Minibinder mutations against an Ead/Ea22-like family protein

The starting design was a 79-residue minibinder that lay with its second and third helices against an Ead/Ea22-like family protein from Symmachiella dynata. Nothing was tested at the bench, and all structures and binding effects here are a model's predictions.

Target sequence: MTSVKDTSAAHSPGPWNTWDYEDPDYPEVFIEDDNGYRVAYVDREVEDVNRANADARLIAAAPELLEIAEIHLAQCLKRIDYECEHLEDFWSEEGEQALTKLTTEAERIKELLAEINS

Starting design: ELSEEEEEELIEYLLEDLDEDEEVDDEITDEEALRAVRLMYAIYRLYGGGVRRSRRMRRLRRGQRRFLRRYRRYRRRYR

Predicted complex (target, then binder):
């Protein structure tokens, strides 16, 4: 079976890797998925080659960064659940501030993930 | 931040079981009640799943009735 299974992600599977062919005919740096399929490339015929190389490394890190974001969101949600269940008075100033910080952080991560998975 | 449509759906749910005869707690300010409702909305958005199927929202509605009664009075005066 070669179709996408029951997964939440449509993007190429991680990990991704950079490839520099070190060949004048292929001056770009390429980003390839775990199956060897090309995901992206970064043009290096630019004014700042060091930035281009750094961009390629950041792009290749995307699956790992996404996993970290998903783990962090899950941790935020667990902490919010704990605080909601264990607050004796929902409206203590300290409790409200903690929940506000957690929900703001979680909302930002969830919005990013939703855009990626749309 | 709250969209008006999302806020209204949640607010209708949060307020539907309040008795009209219940007294409003004067120690709770309008600002505190508003912040409590906004926080309940933010928490609802994080988990999704429709307000009537959310055990979390049912618990918040029951546990925060004092704030919700204060909010209902505020809403009737200013909205």
């Amino acid at each position: 079976m070669t179709s996408v299974k029951d997964t939440s992600a449509a993007h190429s599977p991680g990990p991704w890797n950079t490839w520099d062919y070190e060949d004048p005919d292929y001056p770009e740096v390429f980003i390839e998925d775990d199956n060897g399929y090309r995901v992206a490339y970064v043009d290096r015929e630019v004014e700042d080659v060091n930035r281009a190389n750094a961009d390629a490394r950041l792009i290749a890190a995307a699956p790992e960064l996404l996993e970290i974001a998903e783990i962090h969101l899950a941790q935020c949600l667990k902490r919010i659940d704990y605080e909601c269940e264990h607050l004796e008075d929902f409206w203590s100033e300290e409790g409200e501030q903690a929940l506000t910080k957690l929900t703001t952080e979680a909302e930002r991560i969830k919005e990013l993930l939703a855009e990626i998975n749309s | 931040e709250l969209s008006e449509e999302e806020e209204e759906e949640l607010i209708e749910y949060l307020l539907e079981d309040l008795d009209e005869d219940e007294e409003v707690d004067d120690e709770i300010t309008d600002e505190e009640a508003l912040r409590a409702v906004r926080l309940m909305y933010a928490i609802y958005r994080l988990y999704g799943g429709g307000v009537r199927r959310s055990r979390r929202m049912r618990r918040l509605r029951r546990g925060q009735r004092r704030f919700l009664r204060r909010y209902r009075r505020y809403r009737r005066r200013y909205r």

On the binder's helix 2, L39 rested on target L99, I43 on target I80 and T103, and L46 on target L77, T103, A106 and E107. Binder Y47 lay against target L77, I80 and D81 and hydrogen-bonded to the L77 backbone, while the backbones of binder R45 and L46 bonded to target K110. Binder R35 and R56 formed salt bridges with target E96 and D81, respectively, and F67, on the binder's helix 3, touched W91 in a target loop.

Each candidate was made from, and compared with, the parent sequence, meaning the best design up to that point. Mutations are always in the binder; throughout, residues numbered below 70 are the binder's and those above are the target's.

1. E32->D/A36->L/L39->V/R45->L ranked worse than the starting design. No reliable pose emerged for these helix 2 mutations. E32 and A36 had lacked steady contacts, whereas L39 had covered target L99, which a shorter valine may have struggled to reach.

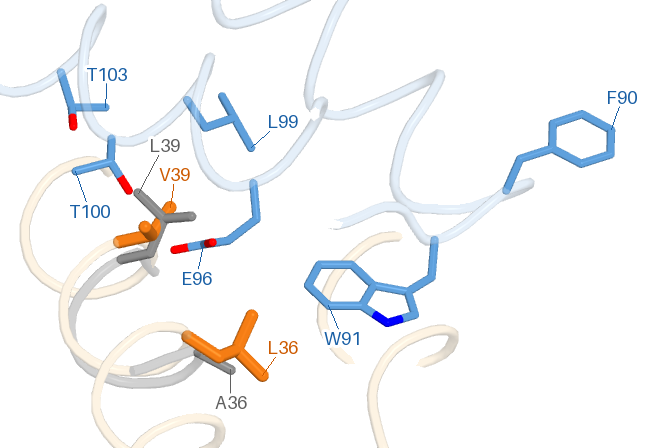
L39->V and A36->L near target W91, E96, L99 and T103, with old side chains in gray, new ones in orange and target residues in blue, as in all the close-ups. In every panel, a dashed line is a polar contact in that particular model; only those that persist from model to model count as bonds in the text.

2. Y47->F/R53->N/G63->A/F67->P scored above the parent sequence and replaced it. F47 gave up the hydroxyl and its hydrogen bond but kept the packing on target L77, I80 and D81. On helix 3, A63 met target L87 and bonded backbone to backbone with W91, where glycine had made no lasting contact. P67 still touched W91, and position 53 stayed uninvolved. L39 also reached target E96, R55 paired with E85, and R56 met C84. The new attachment to the target loop plausibly helped, though no mutation was isolated.

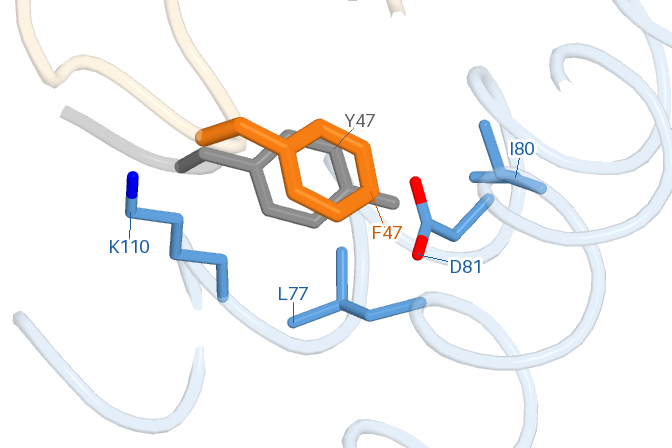
Y47->F beside target L77, I80, D81 and K110.

3. I43->L/L60->R brought a large predicted loss. The candidate could not be placed with confidence. I43 had sat on target I80 and T103, and L60, on helix 3, on C84 and L87. A charged arginine probably suited that nonpolar patch poorly, although the reshaped side chain at 43 may also have mattered.

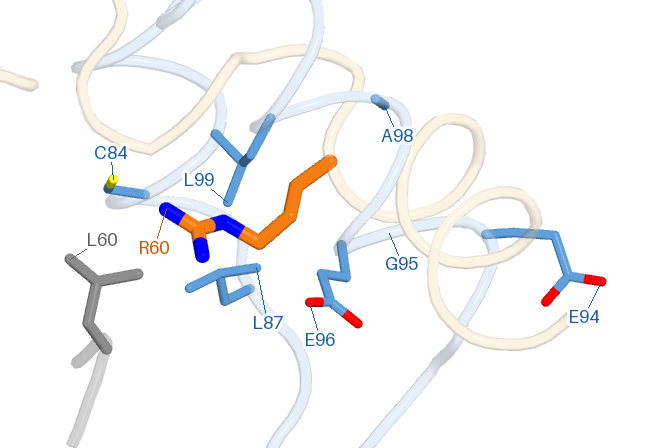
L60->R laid onto the parent's pose, near target C84, L87 and L99.

4. R59->P/L60->F was inferior by the score. F60 kept leucine's contacts and added target L99, while I43 reached C84 and R56 packed against D81. However, P59 merely rested on target C84 and E85, without arginine's hydrogen bond to the E85 backbone, and the R55 salt bridge disappeared. The extra packing apparently did not repay the lost polar bonds.

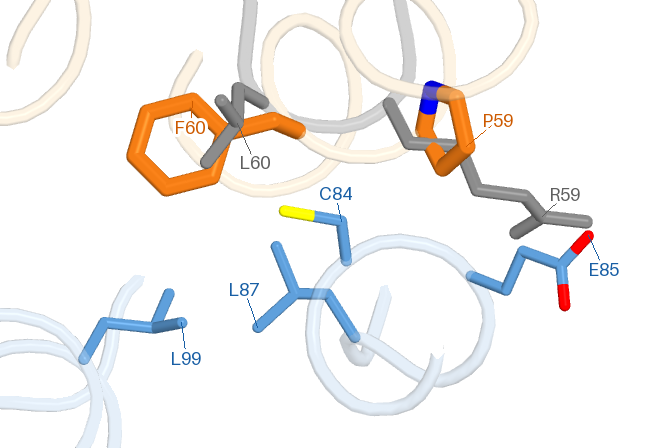
L60->F and R59->P with target C84, E85, L87 and L99.

5. L39->Y/L46->I ranked far lower than the parent sequence. Its pose was uncertain. Both leucines had pressed on the target's helices, L39 at E96, L99 and T103, and L46 at L77, T103, A106 and E107. A bulky ring or a side chain branched close to the backbone may have fitted less well.

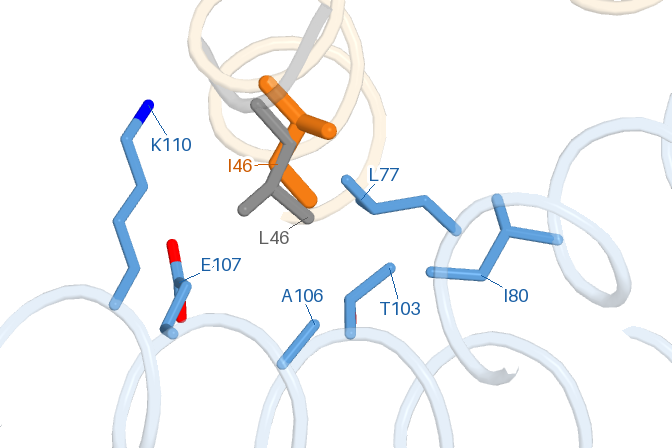
L46->I laid onto the parent's pose, among target L77, T103, A106 and E107.

6. I43->L/P67->V scored far below the parent sequence. V67 touched target W91 as proline had, but L43 lost I80 and retained only T103. Although E32 reached W91 and R56 packed on D81, F47 left D81, L39 left E96, and R55 no longer paired with E85. Both candidates carrying L43 had fared very poorly, suggesting that isoleucine's shape mattered here.

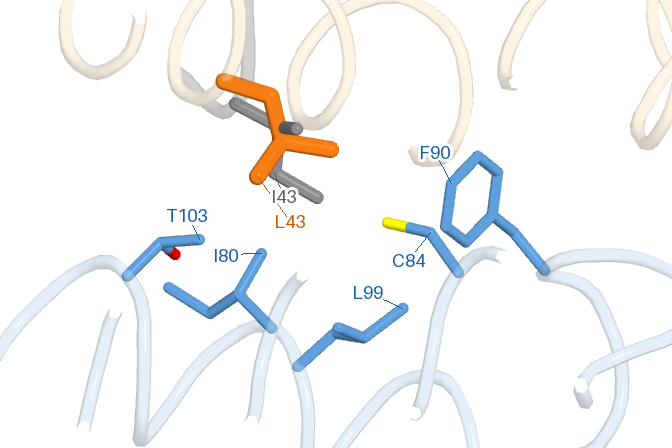
I43->L near target I80, L99 and T103.

7. For L39->F/A42->N/R66->V/P67->M, the predicted loss was large. No dependable pose was found. A42 had only grazed target E107, R66 had no steady partner, and P67 had lain on W91. The ring at 39 may have crowded target L99 and T103, but the four effects could not be separated.

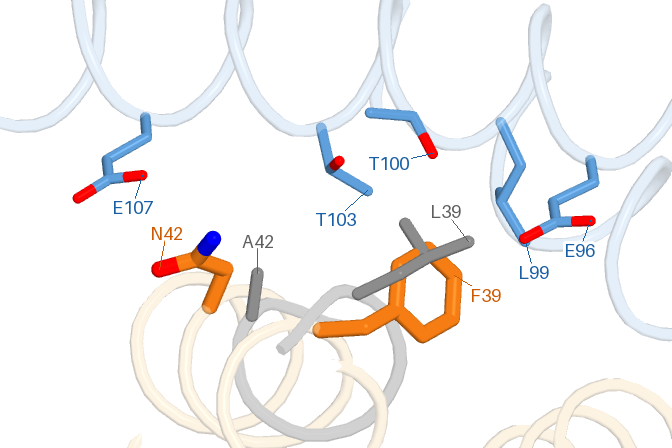
L39->F and A42->N facing target E96, L99, T103 and E107.

8. E12->R/A36->I ranked higher and became the parent sequence. Alanine at 36 had scarcely reached target E96, whereas isoleucine packed against both E96 and W91, and neighbouring R35 settled onto E96. Position 12, on helix 1, had no steady target contact in either form. Filling the space beside the tryptophan with a larger nonpolar side chain was therefore the likelier cause.

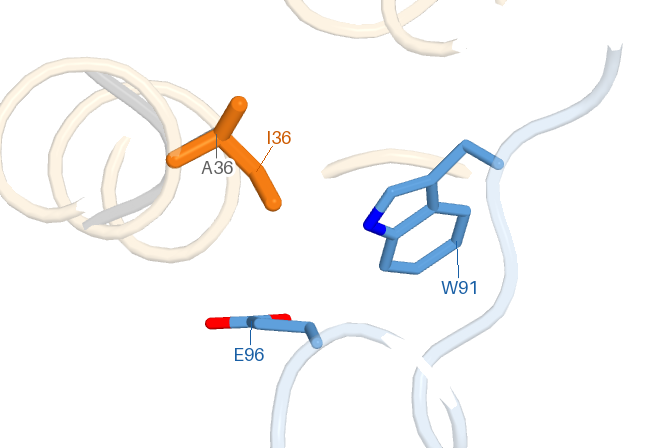
A36->I beside target W91 and E96.

9. L39->M/L46->F was far inferior by the score. The model gave no trustworthy pose. Methionine kept position 39 nonpolar but made it longer and more flexible, while phenylalanine put a rigid ring where L46 had fitted among target L77, T103, A106 and E107. Greasiness alone seemed insufficient at this pair of positions.

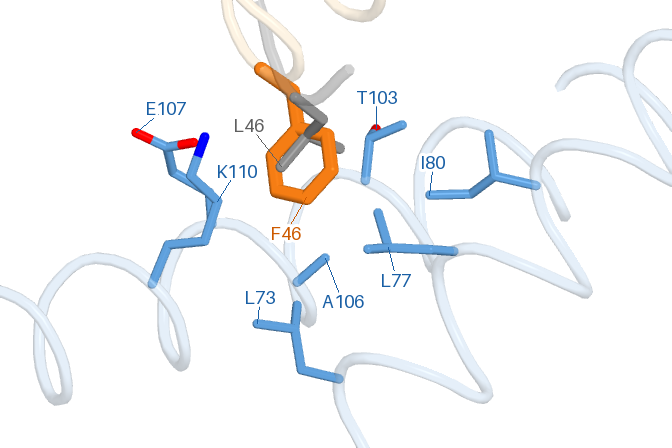
L46->F among target L77, I80, T103, A106 and E107.

10. L39->R/Q64->Y ranked far worse than the parent sequence. R39 kept target L99, lost T103, and formed a salt bridge with E96 and a hydrogen bond to T100. On helix 3, Y64 exchanged glutamine's packing on target W91 for L87 and a hydrogen bond to E96. R35 lost its hold on E96 altogether, so the new bonds may simply have displaced an existing one while bringing charge into a nonpolar contact.

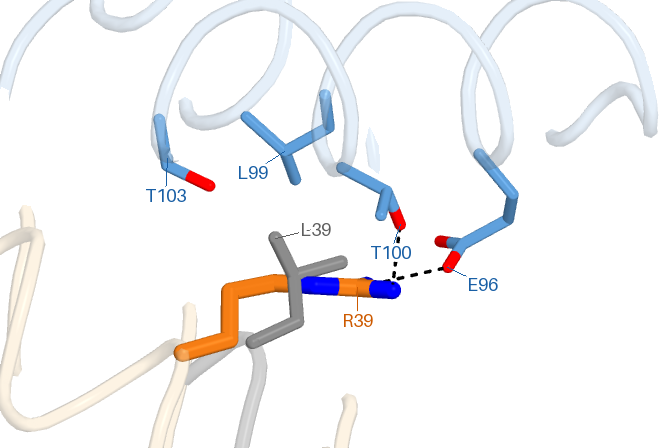
L39->R with target E96, L99, T100 and T103.

11. With I28->T/A42->V/F47->A/R55->M, the candidate scored far below the parent sequence. Its placement was unresolved. The mutations removed the ring covering target L77, I80 and D81, the charge that paired with E85, and a loop isoleucine that touched W91, while enlarging position 42 near E107. Any of these could have contributed.

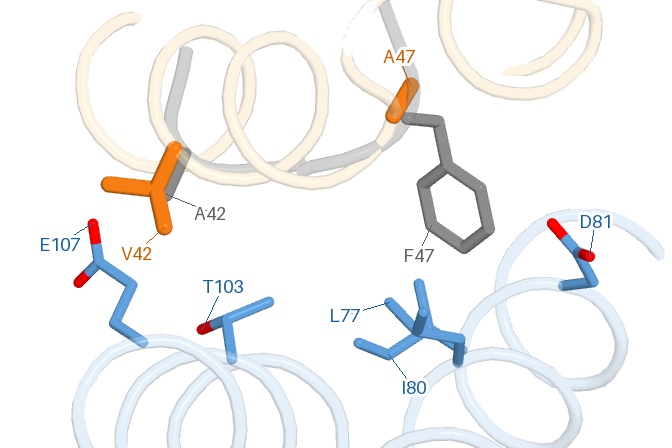
F47->A and A42->V near target L77, I80, D81 and E107.

12. R45->Q/R59->H gave a predicted loss. R45 had bonded through its backbone to target K110, which Q45 only brushed. R59 had by then been bonding to the backbone of target L87, whereas the shorter H59 just leaned on E85. Losing a hydrogen bond on each helix probably accounted for the decline.

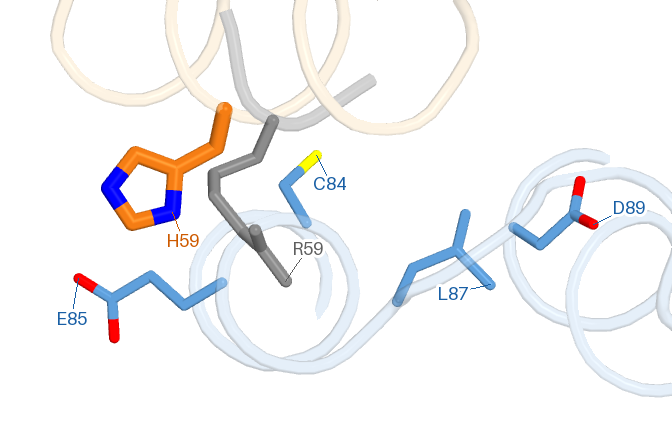
R59->H beside target C84, E85, L87 and D89.

13. I28->V/R35->Q/R45->P/R59->K ranked far lower. No pose was convincing. Glutamine could not reproduce the R35 salt bridge to target E96, valine offered W91 less surface, and lysine had fewer ways than arginine to bond to the L87 backbone. Proline at 45 may also have distorted helix 2 near target K110.

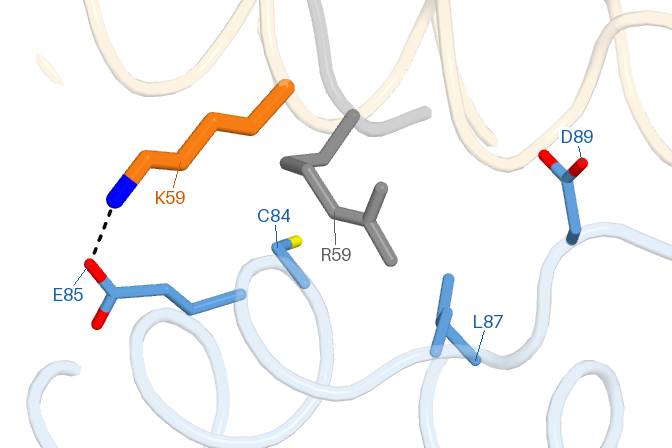
R59->K near target E85, L87 and D89.

14. L39->Q/L46->I produced a large predicted loss. Q39 left target E96, L99 and T103 to touch and hydrogen-bond with T100. I46 kept T103, E107 and the backbone bond to K110 but lost L77 and A106, and R45 released K110. Both substitutions thus uncovered nonpolar target surface, for which one new hydrogen bond was presumably poor compensation.

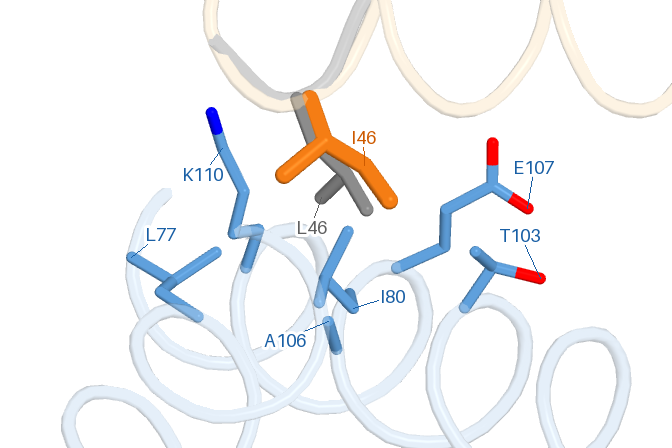
L46->I with target L77, T103, A106, E107 and K110.

15. I36->A/A63->V scored below the parent sequence. V63 made the same contacts as alanine with target L87 and W91. A36 bonded to E96 through its backbone but no longer packed on W91 or E96, and R35 lost E96, although Q64 gained a hydrogen bond to W91. This reversal supported the value of isoleucine at 36, without excluding a cost from valine.

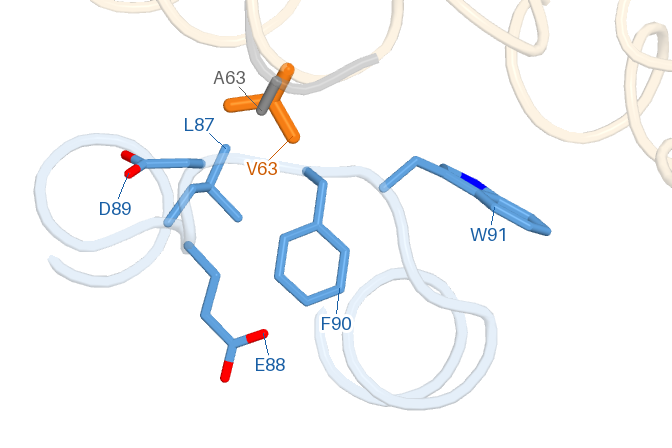
A63->V against the target loop from L87 to W91.

16. L34->E/Q64->Y was superior by the score and was carried forward. Y64 kept glutamine's contact with target W91 and added L87, a nonpolar pair well suited to an aromatic ring. I43 reached target L99 and R65 bonded to the D89 backbone, while R35 and L39 stopped packing on E96. Position 34 had no steady contact before or after. The same tyrosine had appeared in candidate 10, so that loss more likely came from R39 or from the combination.

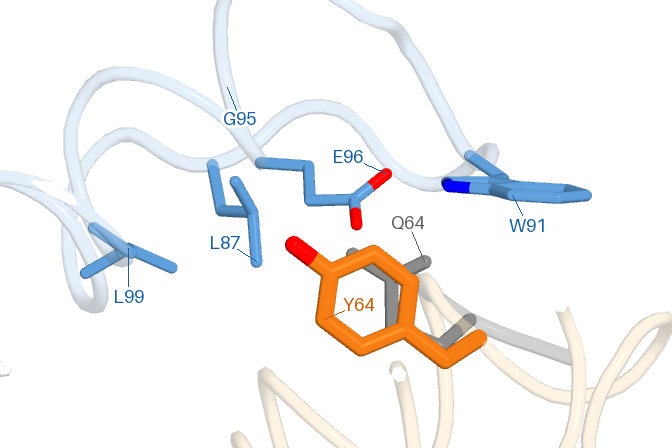
Q64->Y near target L87, W91, E96 and L99.

17. L39->T/F47->I/R56->K/Y64->M ranked far worse. The binder's position could not be established. Both rings were gone, F47 from target L77, I80 and D81 and Y64 from L87 and W91, and a small polar residue faced L99. Lysine preserved the charge that R56 had offered target D81, so lost packing seemed the likelier explanation.

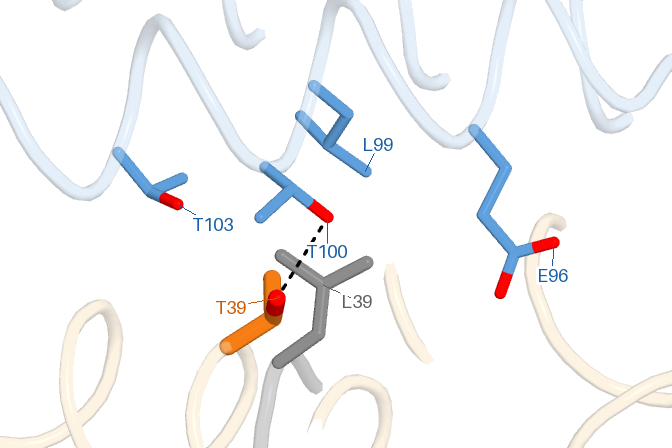
L39->T facing target E96, L99, T100 and T103.

18. F47->N/A63->P was far inferior by the score. P63 retained alanine's contacts and added target D89 and F90, and I43 touched T103, though R65 lost its bond to D89. The small, polar N47 made no stable contact at all. Abandoning target L77, I80 and D81 probably dominated, in line with the other replacements of F47.

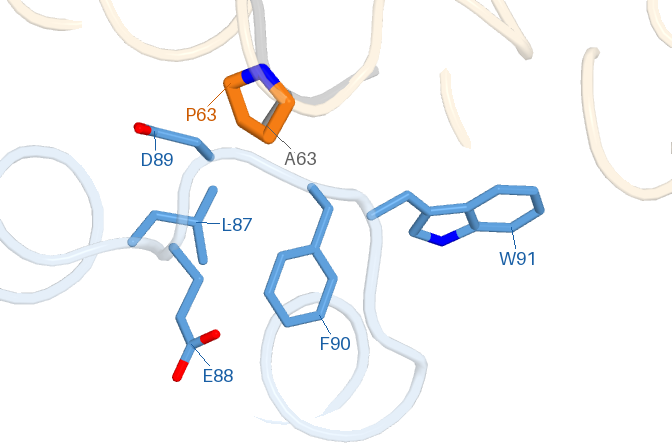
A63->P beside target L87, D89, F90 and W91.

Candidate 16 was the best overall and ranked far better than the starting design, with a confidently predicted interface. It carried E12->R/L34->E/A36->I/Y47->F/R53->N/G63->A/Q64->Y/F67->P.

Final design: ELSEEEEEELIRYLLEDLDEDEEVDDEITDEEAERIVRLMYAIYRLFGGGVRNSRRMRRLRRAYRRPLRRYRRYRRRYR

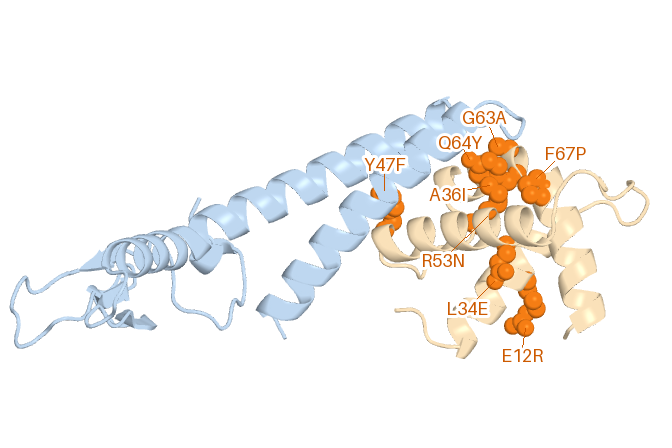
The whole final complex, with the target in pale blue, the binder in pale orange and the side chains that differ from the start as orange spheres.

The predictions favored closely fitted nonpolar side chains on the binder's helix 2: leucine at 39 against target L99 and T103, isoleucine at 43 against I80 and L99, leucine at 46 between L77 and A106, and phenylalanine at 47 over L77, I80 and D81. Around target L87 and W91, they favored I36, A63 with its backbone bond, and Y64, supported by I28 and P67, with L60 on nearby C84. Arginines suited the acidic rim, with R35 at target E96, R55 at E85, R56 at D81, and R59 and R62 at D89.

Because mutations always came in groups, these preferences remained inferences. On that basis, the predictions argued against replacing the leucines at 39 and 46, even with similar residues, putting leucine at 43, removing the ring at 47, placing charge at 60, or giving up the rim arginines and the backbone bond from R45 to target K110.